The target is KWG leptospira, a protein from Clostridium, and the sequence shown may be just one domain of it.

Target: MEKIYDNHESVVGYTENGVVFDSYNNIIGYVDDPVLMDCYGNPLGFVSNSVIYSVDGYPIAYFDGWNIRSVATGKRLGRVNSSWWGLLAAGLLLGWAFSGSGYGYGPSAGINVGAYGYIW

Starting minibinder: NLPELVKPMKKFFKWLLKKAKDKKTPASLRKSYIRHLKLIVKMFPNTKDKEFRKLIKEFLDFIQ

The two are predicted to dock like this:
């Protein structure tokens, strides 16, 4: 388990075994390097060279060490402590929070237990 | 622009193709992955990247 921190150092989620949770233990989505998925298993984006892209190829966020930063603003969105899988999970949880412009709609569209059982 | 996207999109294409061919993939997700694969093919109609051309050919053969 790796915790995900927002820009205020509050725990906003965590990841375990490629599953991404919010701080209320709801499944937000899934990561399968290099792809980030919603809770239905649909691709939302993918990662290359520490950049997170929408499925249409638009850069959304990037990794700066253990930090997640917005491409649009350069602002820090949050961080993890220790793992590549943590960075992918934080990218999923935080990367669409500032994409009100509609890059893939974000990861928390709903809970799909069928996708959970099939992906894992 | 597009030349810089070849490496990232090739990685995504490879993942999608693997999942679309996987017999364990649910039918609705397989359809979604194939739709994304088709969109990427349209984005890169004349790519000179040899591996990407090979992957595109593999995909087109798969859905034939």
């Amino acid at each position: 388990m790796e915790k995900i921190y927002d820009n205020h150092e509050s725990v906003v989620g965590y990841t375990e075994n490629g599953v991404v949770f919010d701080s209320y233990n709801n499944i937000i989505g899934y990561v399968d390097d290099p792809v980030l998925m919603d809770c239905y298993g649909n691709p939302l984006g993918f990662v290359s060279n520490s950049v997170i892209y929408s499925v249409d190829g638009y850069p959304i966020a990037y990794f700066d060490g253990w930090n997640i930063r917005s491409v649009a603003t350069g602002k820090r969105l949050g961080r993890v402590n220790s793992s590549w899988w943590g960075l992918l999970a934080a990218g999923l949880l935080l990367g669409w929070a500032f994409s009100g412009s509609g890059y893939g709609y974000g990861p928390s569209a709903g809970i799909n237990v069928g996708a959970y059982g099939y992906i894992w | 622009n597009l030349p810089e996207l070849v490496k990232p999109m090739k990685k995504f294409f490879k993942w999608l193709l693997k999942k679309a061919k996987d017999k364990k993939t649910p039918a609705s997700l397989r359809k979604s992955y194939i739709r994304h694969l088709k969109l990427i093919v349209k984005m890169f109609p004349n790519t000179k990247d040899k591996e990407f051309r090979k992957l595109i050919k593999e995909f087109l053969d798969f859905i034939q």

All structures and outcomes here are computed predictions, and none has been tested experimentally.

## Round 1: H36D

H36, in the binder's second helix, rests against target V55. With aspartate there, predicted affinity decreases sharply, and the binder cannot be placed reliably. A short, charged side chain is probably a poor substitute for a ring beside a nonpolar valine.

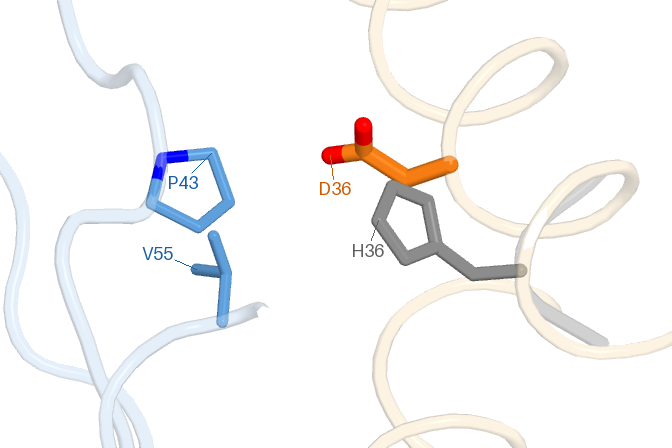
H36D near target P43 and V55, with the old side chain in gray, the new one in orange and target residues in blue. Throughout, dashed lines are the polar contacts of just the one model drawn; some don't hold up in repeat predictions, and the text doesn't count them.

## Round 2: L5I

L5, early in the first helix, contacts target Y53 and G57. Isoleucine is disfavored by the calculation. It loses Y53 and only grazes G57, perhaps because branching next to the backbone changes where the side chain can reach.

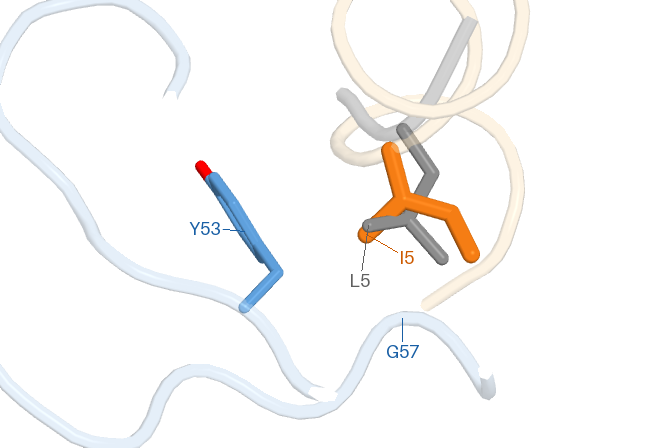
L5I with target Y53 and G57.

## Round 3: L5V

Valine replaces the same leucine beside target Y53 and G57. The predicted loss is large, and no dependable complex emerges. Valine branches like isoleucine but is smaller, so both results suggest that leucine's shape and reach matter.

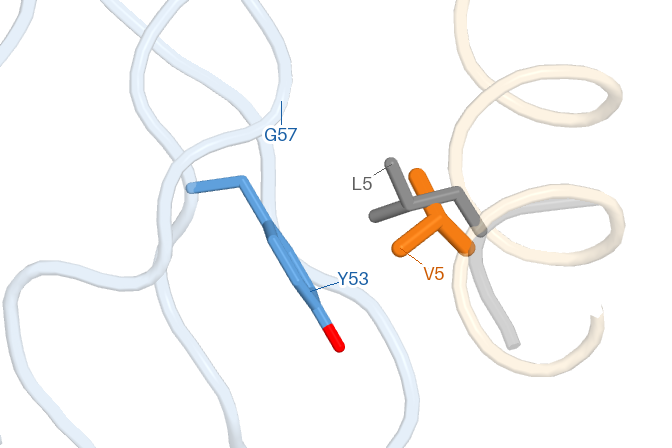
L5V with target Y53 and G57.

## Round 4: F12V

F12, in the first helix, sits among target V35, P43, F46 and V55. Computed binding goes down steeply with valine, leaving the binding mode uncertain. The smaller side chain likely cannot span this hydrophobic patch.

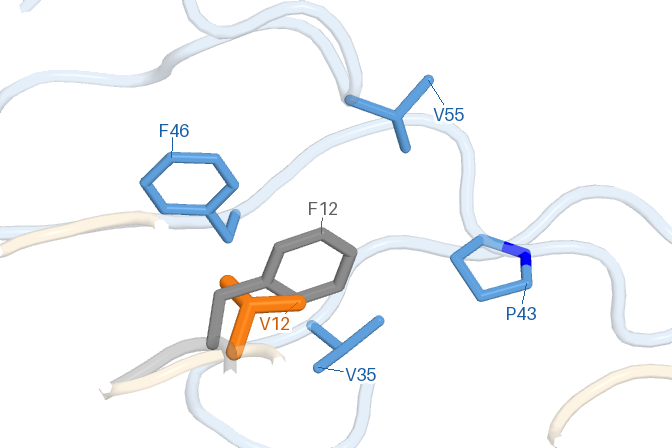
F12V with target V35, P43, F46 and V55.

## Round 5: M9E+K24Q+T25E

M9, in the first helix, lies against target F46 and D56, while the binder's loop residues K24 and T25 make no lasting target contact. The combination is strongly disfavored by the calculation and yields no trustworthy placement. A glutamate beside an aromatic ring and an aspartate is a plausible cause, but the edits are not separated.

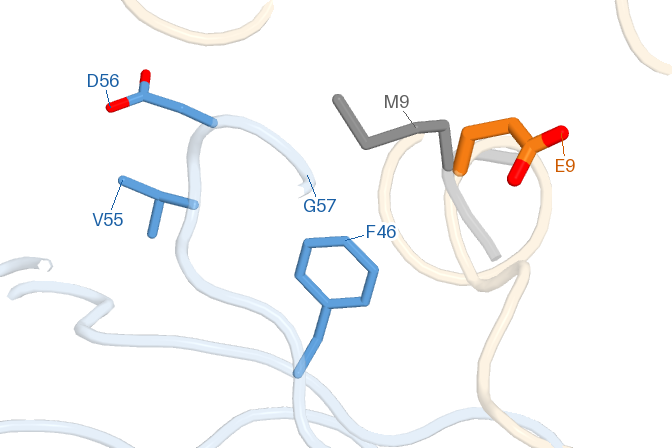
M9E, laid onto the earlier design's pose, with target F46, V55, D56 and G57.

## Round 6: F12Y

Tyrosine adds a hydroxyl to the ring that contacts target V35, P43, F46 and V55. Predicted affinity is about unchanged, so the starting design remains the running best. Y12 keeps the same partners, suggesting that the aromatic ring is what this patch needs. Elsewhere, binder S32 gains a hydrogen bond to target N42, and binder P8 loses contact with target F46.

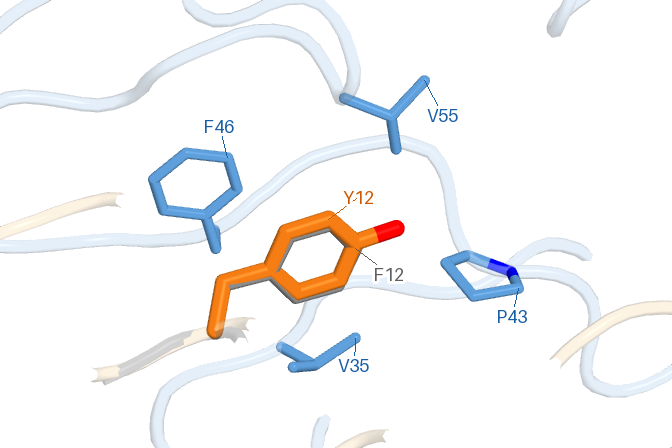
F12Y with target V35, P43, F46 and V55.

## Round 7: S32N

S32, in the second helix, only brushes target N42. Asparagine brings a large predicted gain, and this design becomes the running best. N32 lightly touches target N42 and P43. Its longer polar side chain may fit this loop better, though such faint contacts do not explain the size of the gain.

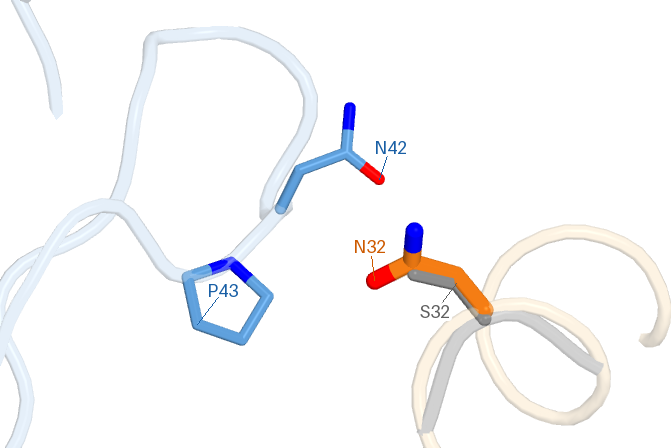
S32N with target N42 and P43.

## Round 8: L29N

L29, in the second helix, leans on target G41, N42 and Y118. This edit is expected to reduce affinity considerably. N29 gives up those contacts and forms a hydrogen bond to the backbone of target Y40. In this design, the bond apparently does not make up for the lost packing.

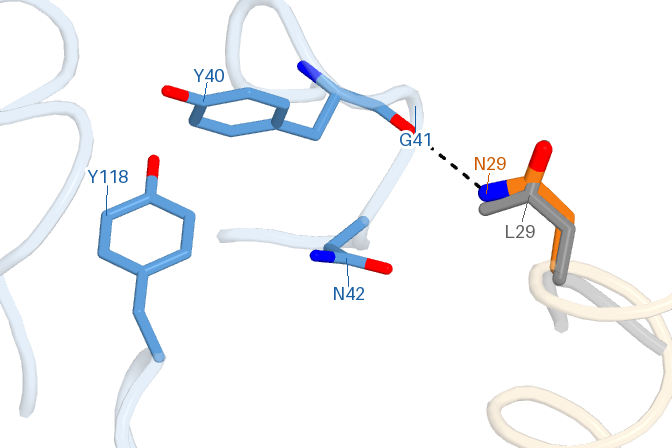
L29N with target Y40, G41, N42 and Y118.

## Round 9: K11M

K11, in the first helix, lies against target P34. With methionine, computed binding goes down markedly. M11 keeps P34 and adds target S48, while binder N32 gains a hydrogen bond to target N42 and binder H36 loses contact with target P43. These shifts do not readily explain the loss, though lysine's charge may be useful near an acidic target loop.

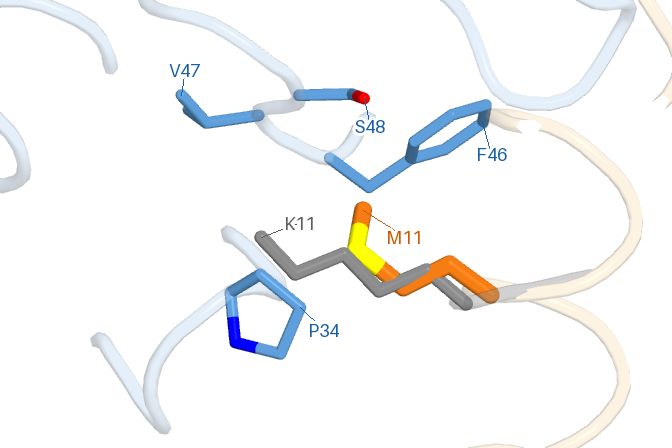
K11M with target P34, F46, V47 and S48.

## Round 10: P8L

P8, in the first helix, nestles against target F46, S48 and Y53. Leucine produces a large predicted loss, with no convincing bound arrangement. Proline's compact ring may fit where leucine crowds the target's strands, or it may help shape the helix.

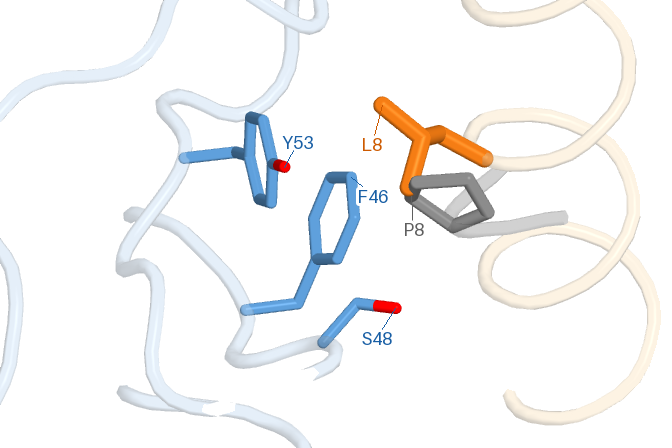
P8L with target F46, S48 and Y53.

## Round 11: L5W+M9N+W15M

These edits all fall in the first helix. L5 contacts target Y53 and G57, and M9 contacts target F46 and D56. W15 covers target D32, P34, V35 and M37, and hydrogen bonds with D32, including its backbone. Predicted affinity decreases greatly, and the binder's position becomes uncertain. Added bulk at 5, polarity at 9 and the missing indole at 15 could each contribute.

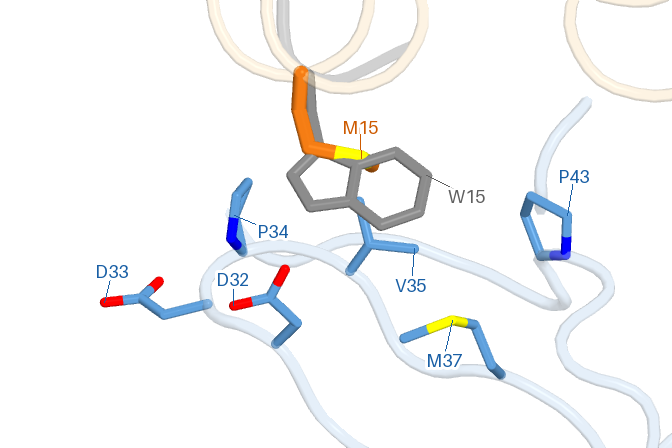
W15M, laid onto the earlier design's pose, with target D32, D33, P34, V35, M37 and P43.

## Round 12: L16I

L16, in the first helix, makes only glancing contact with target P43. The calculation strongly disfavors isoleucine and finds no reliable complex. So light a contact does not explain this; the changed branching may disturb the helix or the binder's own core.

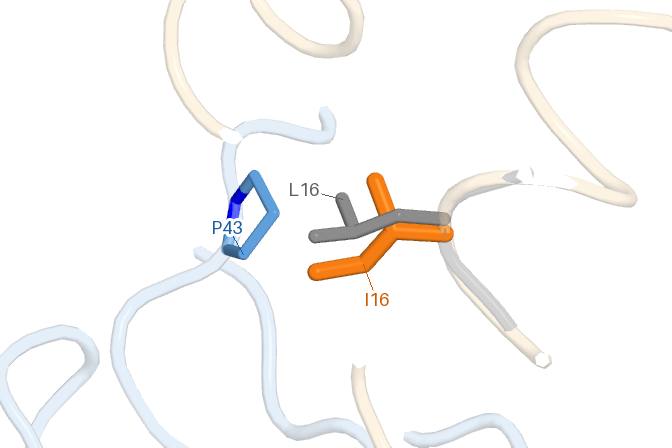
L16I, laid onto the earlier design's pose, with target P43.

## Round 13: K7H

K7, in the first helix, grazes target N49. Computed binding stays roughly level with histidine, and the edit is not kept. H7 has no persistent target contact, suggesting that this position adds little directly to the interface.

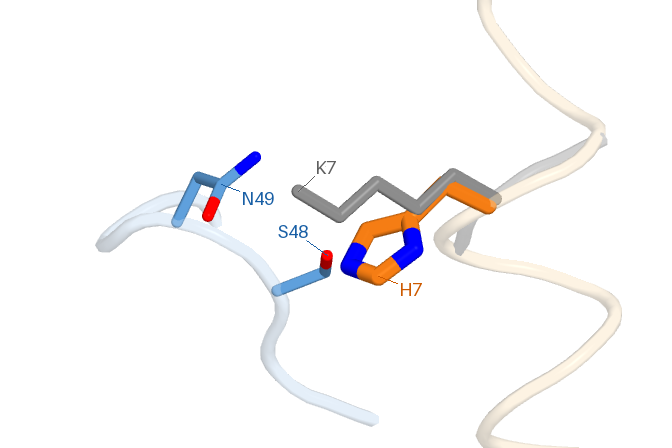
K7H with target S48 and N49.

## Round 14: M9F

Phenylalanine replaces the methionine beside target F46 and D56. Predicted affinity increases, and M9F joins S32N in the running best. F9 contacts target F46 and G57, while binder L5 loses G57 and binder K11 loses target P34. A rigid aromatic ring probably fits well against F46 and the backbone left open at glycine.

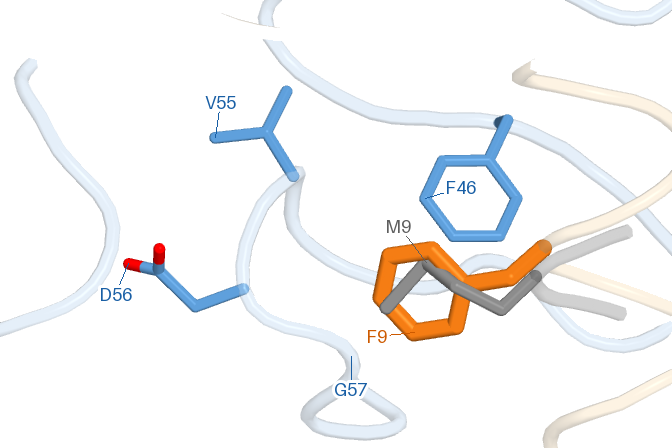
M9F with target F46, V55, D56 and G57.

## Round 15: Y33T

Y33, in the second helix, rests on target P43 and hydrogen bonds to the backbone of target G41. Threonine is expected to reduce affinity severely, and the model cannot settle on a binding mode. Although it also has a hydroxyl, it is likely too short to reach G41 or cover the proline.

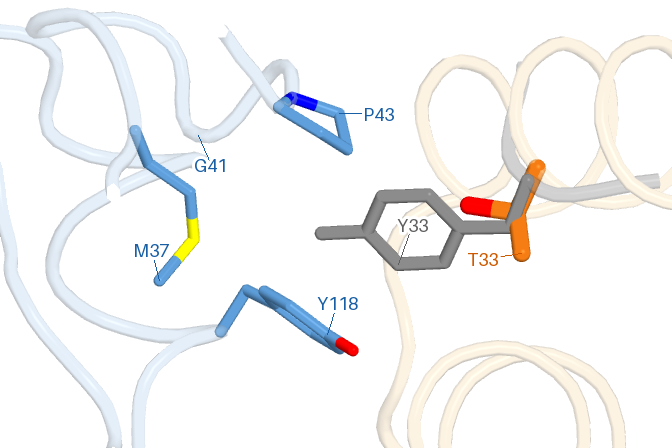
Y33T, laid onto the earlier design's pose, with target M37, G41, P43 and Y118.

## Round 16: W15V

Valine replaces the tryptophan that hydrogen bonds with target D32 and spreads over P34, V35 and M37. Computed binding goes down a long way, with no credible placement. Valine lacks both the broad surface and the side-chain hydrogen bond donor, which probably accounts for the loss.

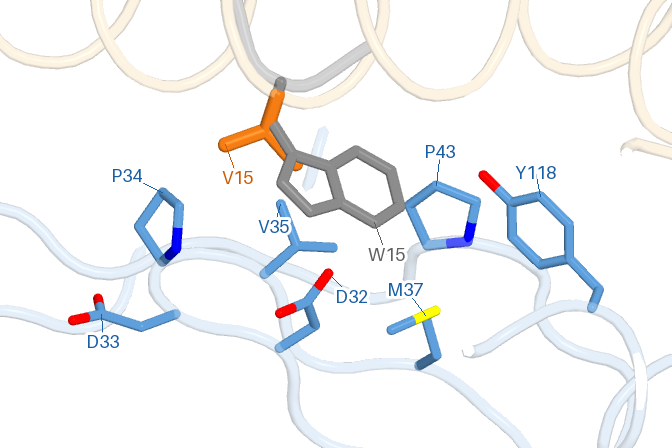
W15V, laid onto the earlier design's pose, with target D32, D33, P34, V35, M37, P43 and Y118.

## Round 17: K7E+S28H+L29N

K7 brushes target S48 and N49. In the second helix, S28 has no regular target contact, and L29 lies against target G41 and N42. The set is favored by the calculation and becomes the running best. E7 grazes target S48, H28 grazes target Y40, and N29 again hydrogen bonds to the Y40 backbone. Binder K11 also gains a hydrogen bond to S48.

L29N alone gave a large predicted loss in round 8, so its effect seems to depend on context. That context now includes M9F as well as K7E and S28H, and no single edit can take the credit.

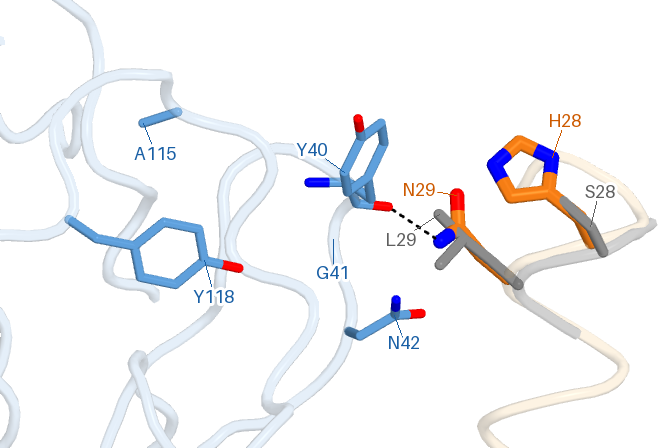
L29N and S28H with target Y40, G41, N42, A115 and Y118.

## The final design

The best design overall carries K7E+M9F+S28H+L29N+S32N. Its interface is modelled with confidence, and its predicted affinity is far above that of the start.

Final sequence: NLPELVEPFKKFFKWLLKKAKDKKTPAHNRKNYIRHLKLIVKMFPNTKDKEFRKLIKEFLDFIQ

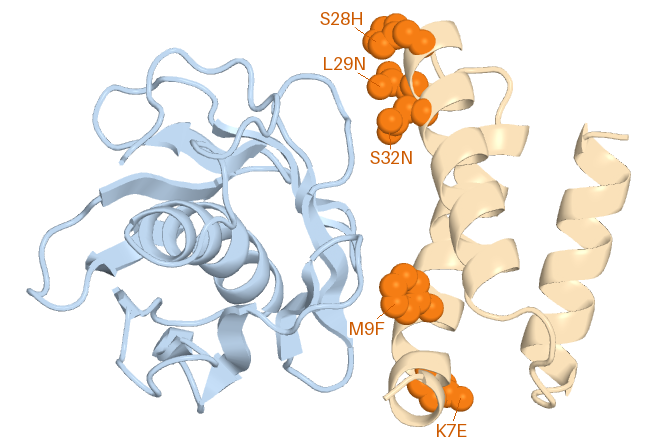
The final complex, with the target in pale blue, the binder in pale orange and the side chains that differ from the start as orange spheres.

## What the target wants

The predictions favor a first helix with large aromatic side chains over the target's hydrophobic surface. Binder position 12 takes phenylalanine or tyrosine against target V35, P43, F46 and V55, and position 9 prefers phenylalanine to methionine beside F46. Binder W15 combines broad packing with hydrogen bonding to target D32, which also forms a salt bridge with binder K19, a position left untested. Leucine at 5 and proline at 8 suit the surface around target Y53, and lysine is preferred to methionine at 11.

On the second helix, the predictions favor tyrosine at 33 for target G41 and P43, histidine at 36 against V55, and asparagine at 32 beside N42. Asparagine at 29 can reach the target's Y40 backbone, but is favored only alongside other edits.

The calculations argue against shrinking the aromatic residues at 12, 15 and 33, placing aspartate at 36 or leucine at 8, and swapping the leucines at 5 or 16 for side chains that branch next to the backbone.